Student: The target is a lipocalin-like domain-containing protein from a Marinimicrobia bacterium: MRRILILSFALFLFSCEDEKEKTSDSNLVGTWNLSNMGEYENAANCSGAIDNTGWAFAQAFGMTGSLDFKTDGSGTISVTVLGMSESGQFSWSEGKNEFCVEGECIPFKVEGNTLSYDDKQDAYCEDNDGNETSQTSESSCNNAGNIWYDASCTVSEYTKQ

The starting design is a 63-residue minibinder: MSEREKFLELIAELVSEDPEAFRLYNEMLEAFAEENPDSEKAMRALNRFIRFMAKRLKERRKR

Here is the predicted structure of the unmutated complex.
Amino acid sequence: MRRILILSFALFLFSCEDEKEKTSDSNLVGTWNLSNMGEYENAANCSGAIDNTGWAFAQAFGMTGSLDFKTDGSGTISVTVLGMSESGQFSWSEGKNEFCVEGECIPFKVEGNTLSYDDKQDAYCEDNDGNETSQTSESSCNNAGNIWYDASCTVSEYTKQ
Amino acid sequence: MSEREKFLELIAELVSEDPEAFRLYNEMLEAFAEENPDSEKAMRALNRFIRFMAKRLKERRKR
């Protein structure tokens, strides 16, 4: 719920610094459908070769997703997978290629009818209730009976409907 | 013969052979099967499983 972590199957807090061409004059308003996902070889820098194998597994589970940009500066991100549907709200502004959730913004790129963004996540330890713990290594996390998530950087691509 | 069936067969094969694949798969299934599922938790469990499967598949198909 908070921070739209559900919708961040590939979405996480900020900020791969891709500072080029932040402004795109595109018809953002409308619906964009999730059409590809990939994982960068170098998670720390969101760089290197992109592996789309996880997207093939996600599609096998029937994952679909969409972004809906509305004229009032609001938007909805939606994901459906394995019979579960979730959505979240974001805000956006004309002249800025970013969408924001709870004051945290993620830049995106638009090229023609393709919108893409990176979602970088540092490694972390999570308890069984979904709370981040103080363990900072996989071994200490596992010894505490918690769940370790490796660092990742995932690119998501959406195609305008 | 479909792409979906191919990946489902890969899941079944790895889950039967790899204890970690088995654990992650069942954690995912349990999260989705809860009476009142926590969708954030379920989506994270799915992502963890998918990433593990992709890693193992890449190791097997090493060129």
């Amino acid at each position: 719920m908070r921070r739209i972590l559900i919708l961040s199957f590939a979405l996480f807090l900020f900020s791969c610094e891709d500072e080029k061409e932040k402004t795109s004059d595109s018809n953002l308003v409308g619906t964009w459908n999730l059409s590809n996902m990939g994982e960068y070889e170098n998670a720390a820098n969101c760089s290197g070769a992109i592996d789309n194998t996880g997207w093939a597994f996600a599609q096998a589970f029937g994952m679909t997703g969409s972004l809906d940009f509305k004229t009032d500066g609001s938007g909805t991100i939606s994901v459906t997978v394995l019979g579960m549907s979730e959505s979240g709200q974001f805000s956006w502004s004309e002249g800025k290629n970013e969408f924001c959730v709870e004051g945290e913004c993620i830049p995106f790129k638009v090229e023609g009818n393709t919108l893409s963004y990176d979602d970088k996540q540092d490694a972390y330890c999570e308890d069984n209730d979904g709370n981040e713990t103080s363990q900072t290594s996989e071994s200490s996390c596992n010894n505490a009976g918690n769940i370790w998530y490796d660092a990742s950087c995932t690119v998501s691509e959406y195609t305008k409907q | 013969m479909s792409e979906r069936e191919k990946f489902l067969e890969l899941i079944a094969e790895l889950v039967s052979e790899d204890p970690e694949a088995f654990r992650l798969y069942n954690e995912m299934l349990e999260a989705f099967a809860e009476e009142n599922p926590d969708s954030e938790k379920a989506m994270r469990a799915l992502n963890r499983f998918i990433r593990f499967m992709a890693k193992r598949l890449k190791e097997r198909r090493k060129r």

Where do they meet?

Tutor: The binder's three helices lie against a target helix carrying Thr53, Phe57, Ala60 and Phe61, and a hydrophobic stretch with Val81, Leu82 and Met84. Acidic target residues, including Glu39, Glu86 and Glu126, also line the site. Every structure and outcome here is a computed prediction, not a laboratory measurement.

Student: Binder Glu3 has no stable contact, Ser39 meets target Met84 and Glu86, and Arg51 reaches target Glu39 and Asp150 through Ser152. If p.Glu3Gln/p.Ser39Lys/p.Arg51Lys were made, would predicted binding suffer?

Tutor: No, it is predicted to improve, and all three changes carry forward. Gln3 grazes target Ala56 and Gln59. Lys39 trades a hydrogen bond with target Glu86 for one with the Ser85 backbone. Lys51 keeps the salt bridge to target Glu39 and rests against Tyr149. Added positive charge may suit this acidic site, but no single change can take the credit.

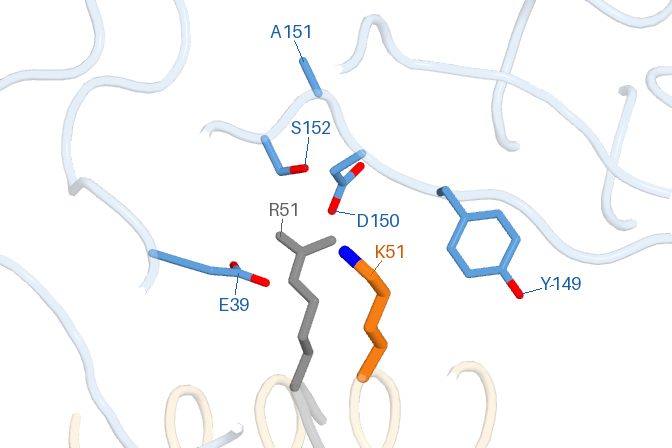
Binder p.Arg51Lys, with the old side chain gray and the new one orange, beside target Glu39, Tyr149 and Asp150 in blue. Here and below, any dashes link polar atoms that lie close in one sampled model; only those that persist from model to model count as bonds in the text.

Student: Can I order p.Gln3Glu, undoing the change that brushes target Ala56 and Gln59, without worrying about losing binding?

Tutor: No, predicted binding drops sharply, so Gln3 stays. Glu3 finds no lasting partner, and binder Ile11 loses target Phe61. Such light contacts hardly explain so large a loss, though the extra negative charge may contribute.

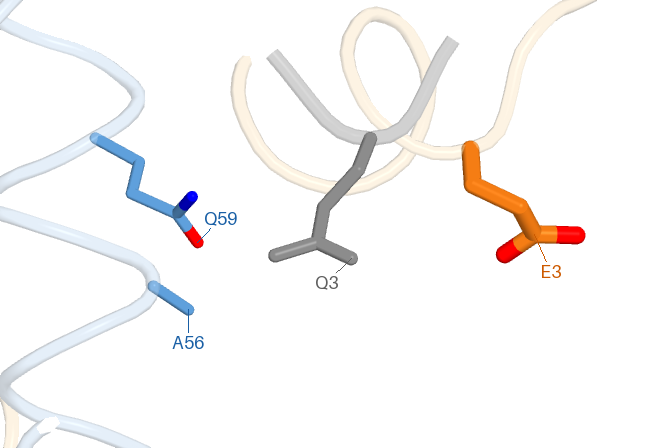
Binder p.Gln3Glu with target Ala56 and Gln59.

Student: Binder Arg44 lies against target Asp129 and Gly130, hydrogen-bonding to the Asp129 backbone. Is p.Arg44Pro an upgrade or a downgrade?

Tutor: A predicted downgrade, so it is dropped. Pro44 makes no stable contact, and binder Arg48 loses target Asp127 and Ile147. Proline cannot donate a backbone hydrogen bond and probably disturbs the third helix.

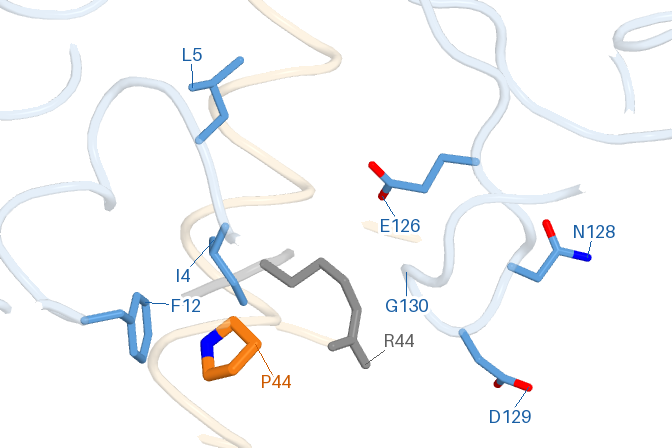
Binder p.Arg44Pro with target Glu126, Asn128, Asp129 and Gly130.

Student: Binder Met28 nestles against target Phe61 and Leu82. What does p.Met28Gln do to affinity?

Tutor: It lowers predicted affinity greatly, and Met28 stays. The variant cannot be placed reliably on the target, so its contacts are unknown. A polar amide presumably suits this greasy patch poorly.

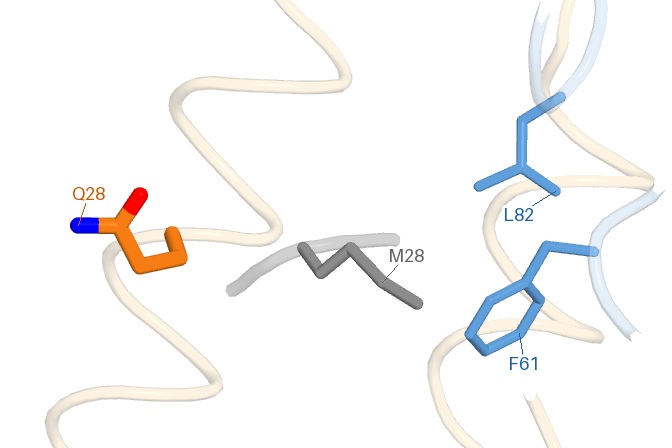
Binder p.Met28Gln laid onto the earlier design's pose, with target Phe61 and Leu82.

Student: Binder Leu57 touches target Thr53 and Phe57. Suppose p.Leu57Tyr were present. Would this become a poorer binder?

Tutor: No, a better one by prediction, and it becomes the best design so far. Tyr57 rests on target Thr53, while binder Lys58 gains a salt bridge to target Glu39. The ring adds no partner itself, so the benefit may be indirect.

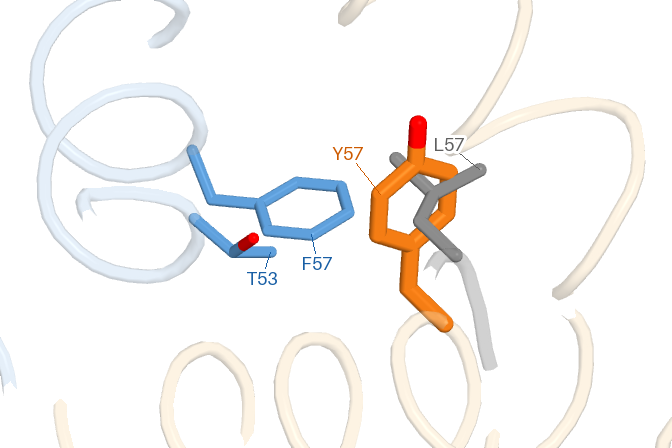
Binder p.Leu57Tyr with target Thr53 and Phe57.

Student: Binder Lys39 contacts target Met84 through Glu86, Asn47 grazes target Leu5 and Ile6, and Tyr57 meets target Thr53. If p.Lys39Ser/p.Asn47Arg/p.Tyr57Leu were made, would binding suffer?

Tutor: Yes, it is expected to suffer, and none is kept. Arg47 hydrogen-bonds to target Tyr124 and Tyr149, Ser39 and Leu57 resume their earlier contacts, and binder Lys58 loses its salt bridge. The reversions may outweigh the new bonds, but the effects cannot be separated.

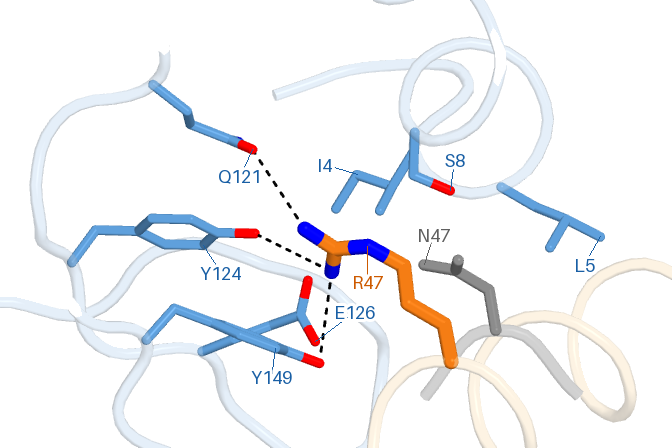
Binder p.Asn47Arg with target Leu5, Ser8, Tyr124 and Tyr149.

Student: Binder Ala54 only skims target Thr53, Gly54 and Phe57. Can I order p.Ala54Val without worrying about losing binding?

Tutor: Yes, binding is predicted to improve, and Val54 joins the best design so far. It sits against target Thr53 and Phe57, its extra methyl groups probably filling space that alanine leaves empty. Binder Arg48 also gains a hydrogen bond to target Tyr149.

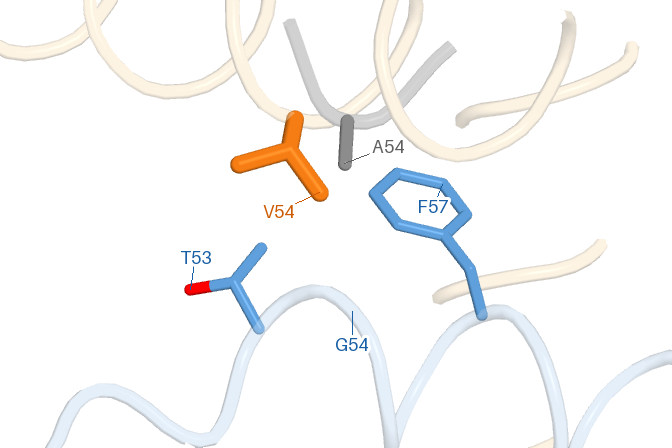
Binder p.Ala54Val with target Thr53, Gly54 and Phe57.

Student: Binder Tyr57 now touches both target Thr53 and Phe57. Is p.Tyr57His an upgrade or a downgrade?

Tutor: Neither; the prediction is a sideways move, so Tyr57 stays. His57 keeps only target Thr53, suggesting that this position's contact with target Phe57 is dispensable.

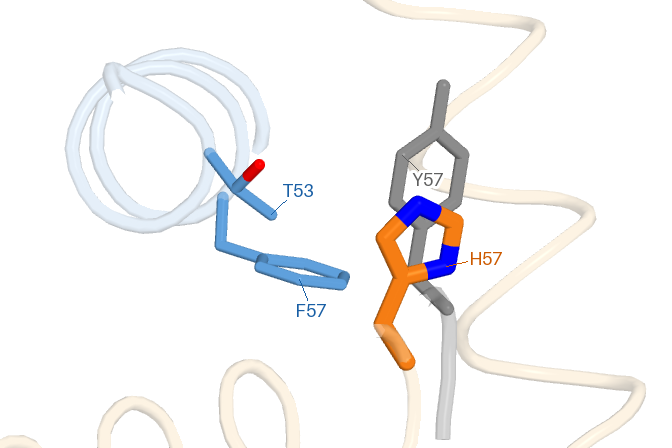
Binder p.Tyr57His with target Thr53 and Phe57.

Student: Binder Glu35 has no regular partner, Asn47 brushes target Tyr149, and Lys58 now pairs with target Asp51. What does p.Glu35Lys/p.Asn47Ala/p.Lys58Glu do to affinity?

Tutor: Nothing meaningful; computed affinity holds steady, and none carries forward. Lys35 stays unengaged, Ala47 meets target Ile4 and Phe9, and Glu58 sits near the like charges of target Glu39 and Asp51. New packing might offset repulsion, or each change may matter little.

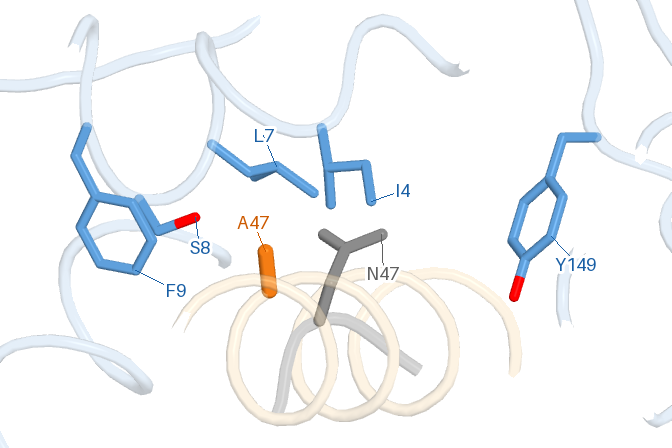
Binder p.Asn47Ala with target Ile4, Phe9 and Tyr149.

Student: Suppose p.Tyr57Ser removed the binder's ring from target Thr53 and Phe57. Would this become a poorer binder?

Tutor: No, it is modelled as about as good, though Tyr57 is retained. Ser57 scarcely reaches either residue. With binder Val54 present, at least, a large side chain seems unnecessary here.

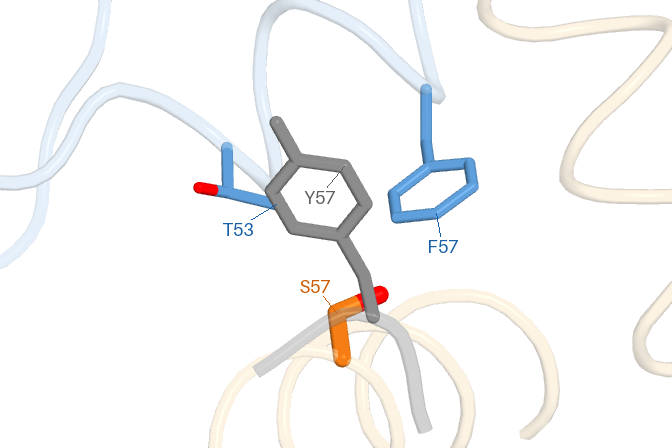
Binder p.Tyr57Ser with target Thr53 and Phe57.

Student: If p.Met28Trp were made, where the binder's methionine meets target Phe61 and Leu82, would binding suffer?

Tutor: Yes, predicted binding suffers badly, so Met28 remains. Trp28 touches both residues, but binder Tyr25 loses target Phe61, and binder Phe32 loses target Val81. The bulky ring probably displaces its neighbours. Taken with glutamine, this suggests that both size and hydrophobicity matter.

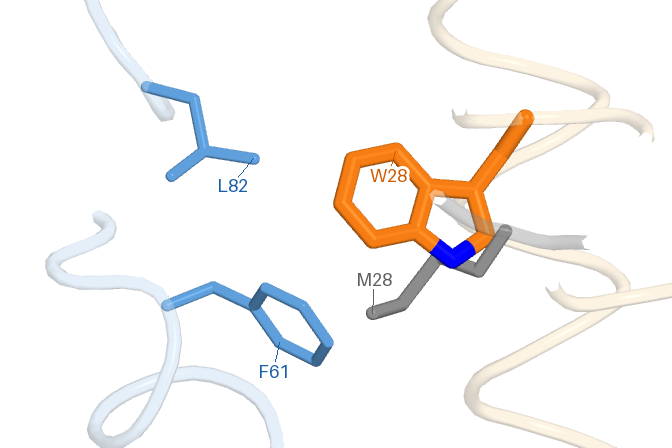
Binder p.Met28Trp with target Phe61 and Leu82.

Student: Can I order p.Arg44Trp, replacing the arginine on target Asp129 and Gly130, without worrying about losing binding?

Tutor: Yes, binding is expected to hold steady, though the change is not adopted. Trp44 leans on target Gly130 without the hydrogen bond to Asp129, so that bond appears inessential.

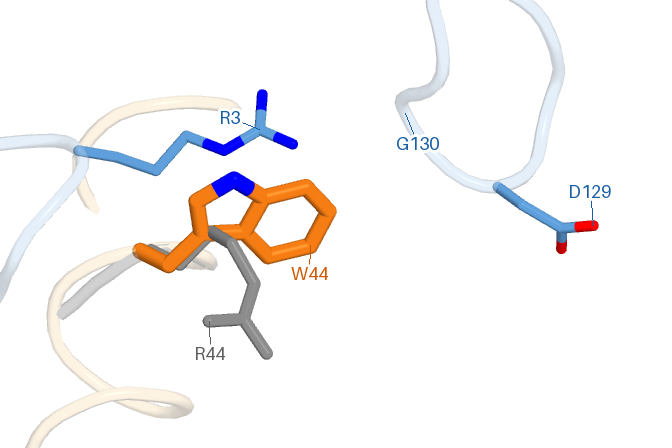
Binder p.Arg44Trp, with the old binder laid onto the new pose, beside target Arg3, Asp129 and Gly130.

Student: For that same arginine on target Asp129 and Gly130, is p.Arg44Leu an upgrade or a downgrade?

Tutor: Neither, by prediction, and Arg44 stays. Leu44 has no persistent target contact. Proline also lacks contact yet fares worse, which points to its effect on the helix as the likely problem.

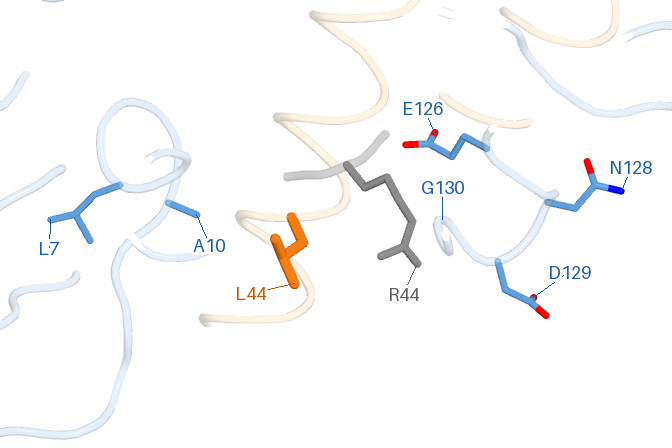
Binder p.Arg44Leu with target Glu126, Asn128, Asp129 and Gly130.

Student: Binder Arg4 hydrogen-bonds to the target's Ala60 backbone, and Val54 touches target Thr53 and Phe57. Binder Arg48 pairs with target Glu126 and hydrogen-bonds to Asp127 and Tyr149. What does p.Arg4Val/p.Arg48Leu/p.Val54Gln do to affinity?

Tutor: It lowers computed affinity, and the variant is set aside. Val4 meets target Gln59, Leu48 lies on target Ile147 and Tyr149, and Gln54 keeps its packing while hydrogen-bonding to target Thr53. Losing both arginines' polar bonds is a plausible cause, but no change is isolated.

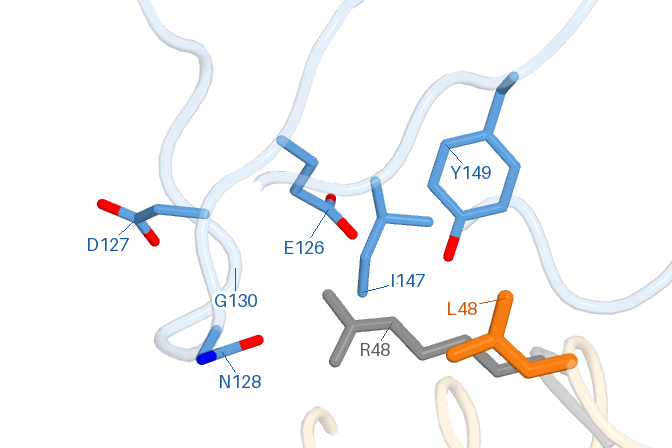
Binder p.Arg48Leu with target Glu126, Asp127, Ile147 and Tyr149.

Student: Binder Leu8 touches target Ala60, Lys39 spans target Met84 through Glu86, and Phe49 meets target Phe61. Suppose p.Leu8Met/p.Lys39Asn/p.Phe49Tyr were present. Would this become a poorer binder?

Tutor: Yes, a far poorer one in the prediction, so none is kept. Asn39 and Tyr49 preserve the old contacts, but Met8 only grazes target Ala60. Binder Arg4 loses target Ala60, and binder Ile11 loses target Phe61. The first helix may be loosening, though which change is responsible is unclear.

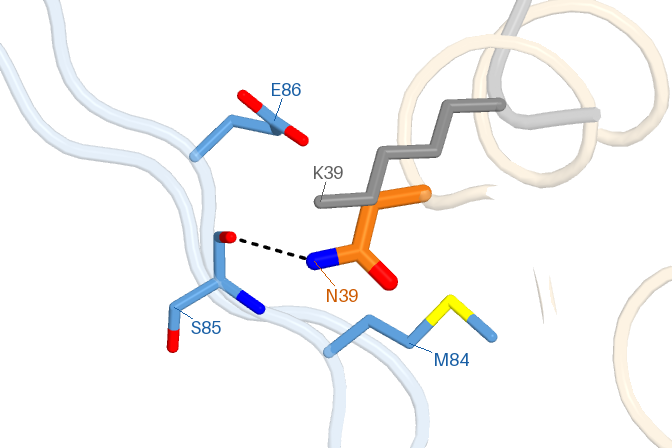
Binder p.Lys39Asn with target Met84, Ser85 and Glu86.

Student: Binder Glu40 has no consistent target contact. If p.Glu40Lys were made, would binding suffer?

Tutor: No, it is predicted to hold steady, and Glu40 remains. Lys40 touches target Leu13 but approaches the like charge of target Arg2. Extra positive charge apparently does not help everywhere.

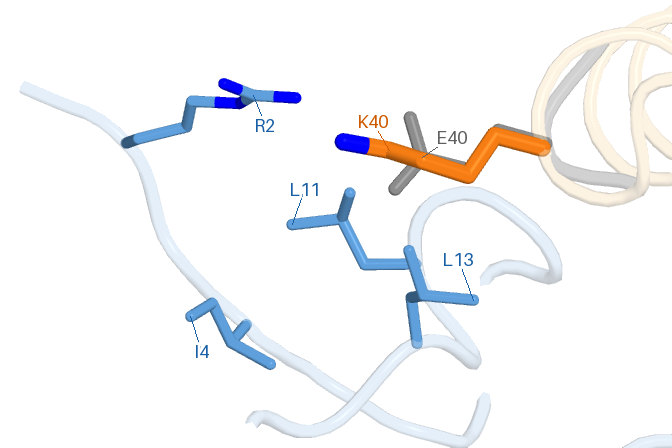
Binder p.Glu40Lys with target Arg2 and Leu13.

Student: Binder Met53 rests on target Phe57. Can I order p.Met53Leu without worrying about losing binding?

Tutor: Yes, modelled binding is about the same, and Met53 stays. Leu53 reaches target Phe57 and Phe61, while binder Tyr25 loses that Phe61 contact, perhaps an even exchange.

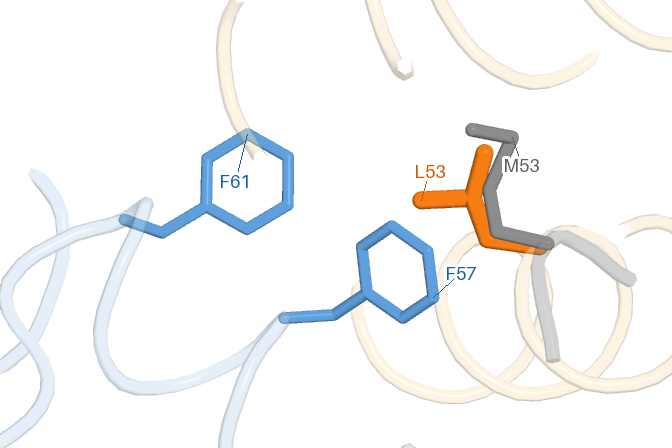
Binder p.Met53Leu with target Phe57 and Phe61.

Student: Which design is best overall?

Tutor: The one carrying p.Glu3Gln/p.Ser39Lys/p.Arg51Lys/p.Ala54Val/p.Leu57Tyr. It is predicted to bind far better than the start, with a confidently modelled interface. Its sequence is: MSQREKFLELIAELVSEDPEAFRLYNEMLEAFAEENPDKEKAMRALNRFIKFMVKRYKERRKR

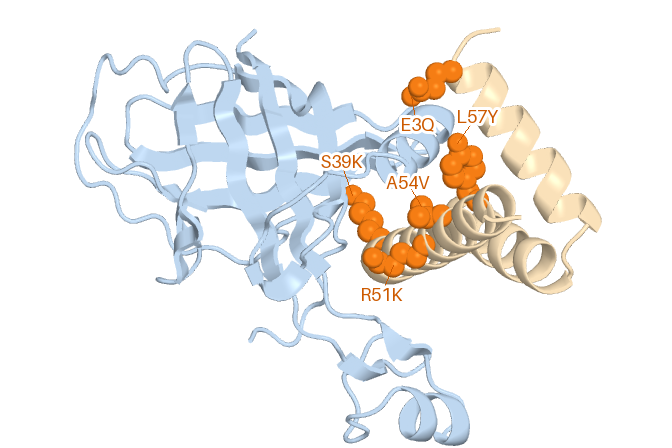
The whole final complex, with the target pale blue, the binder pale orange and the side chains that differ from the start as orange spheres.

Student: What does this target want from a binder?

Tutor: The predictions favor closely fitted hydrophobic side chains at the centre. Binder Phe7, Ile11, Met28, Leu46, Phe49, Ile50 and Met53 cover target Phe57 and Phe61, while binder Phe32 covers target Val81, Leu82 and Met84, though most of these are never varied alone. In the binder, position 28 prefers flexible methionine to polar glutamine or bulky tryptophan, 54 prefers valine to alanine, and 53 accepts methionine or leucine.

Around that centre, they favor basic side chains near target acids: binder Lys39 by target Glu86, Arg48 by target Glu126, and Lys51 by target Glu39. That evidence comes only from combined changes, whereas the strong preference for glutamine over glutamate at binder position 3 is seen on its own. Binder position 44 tolerates tryptophan or leucine, and 57 tolerates histidine or serine alongside Val54.

The predictions argue against glutamate at binder position 3, proline at 44, and polarity or bulk at 28. They also suggest protecting the packing around target Phe61, since every large loss with a reliable pose gives up a contact there.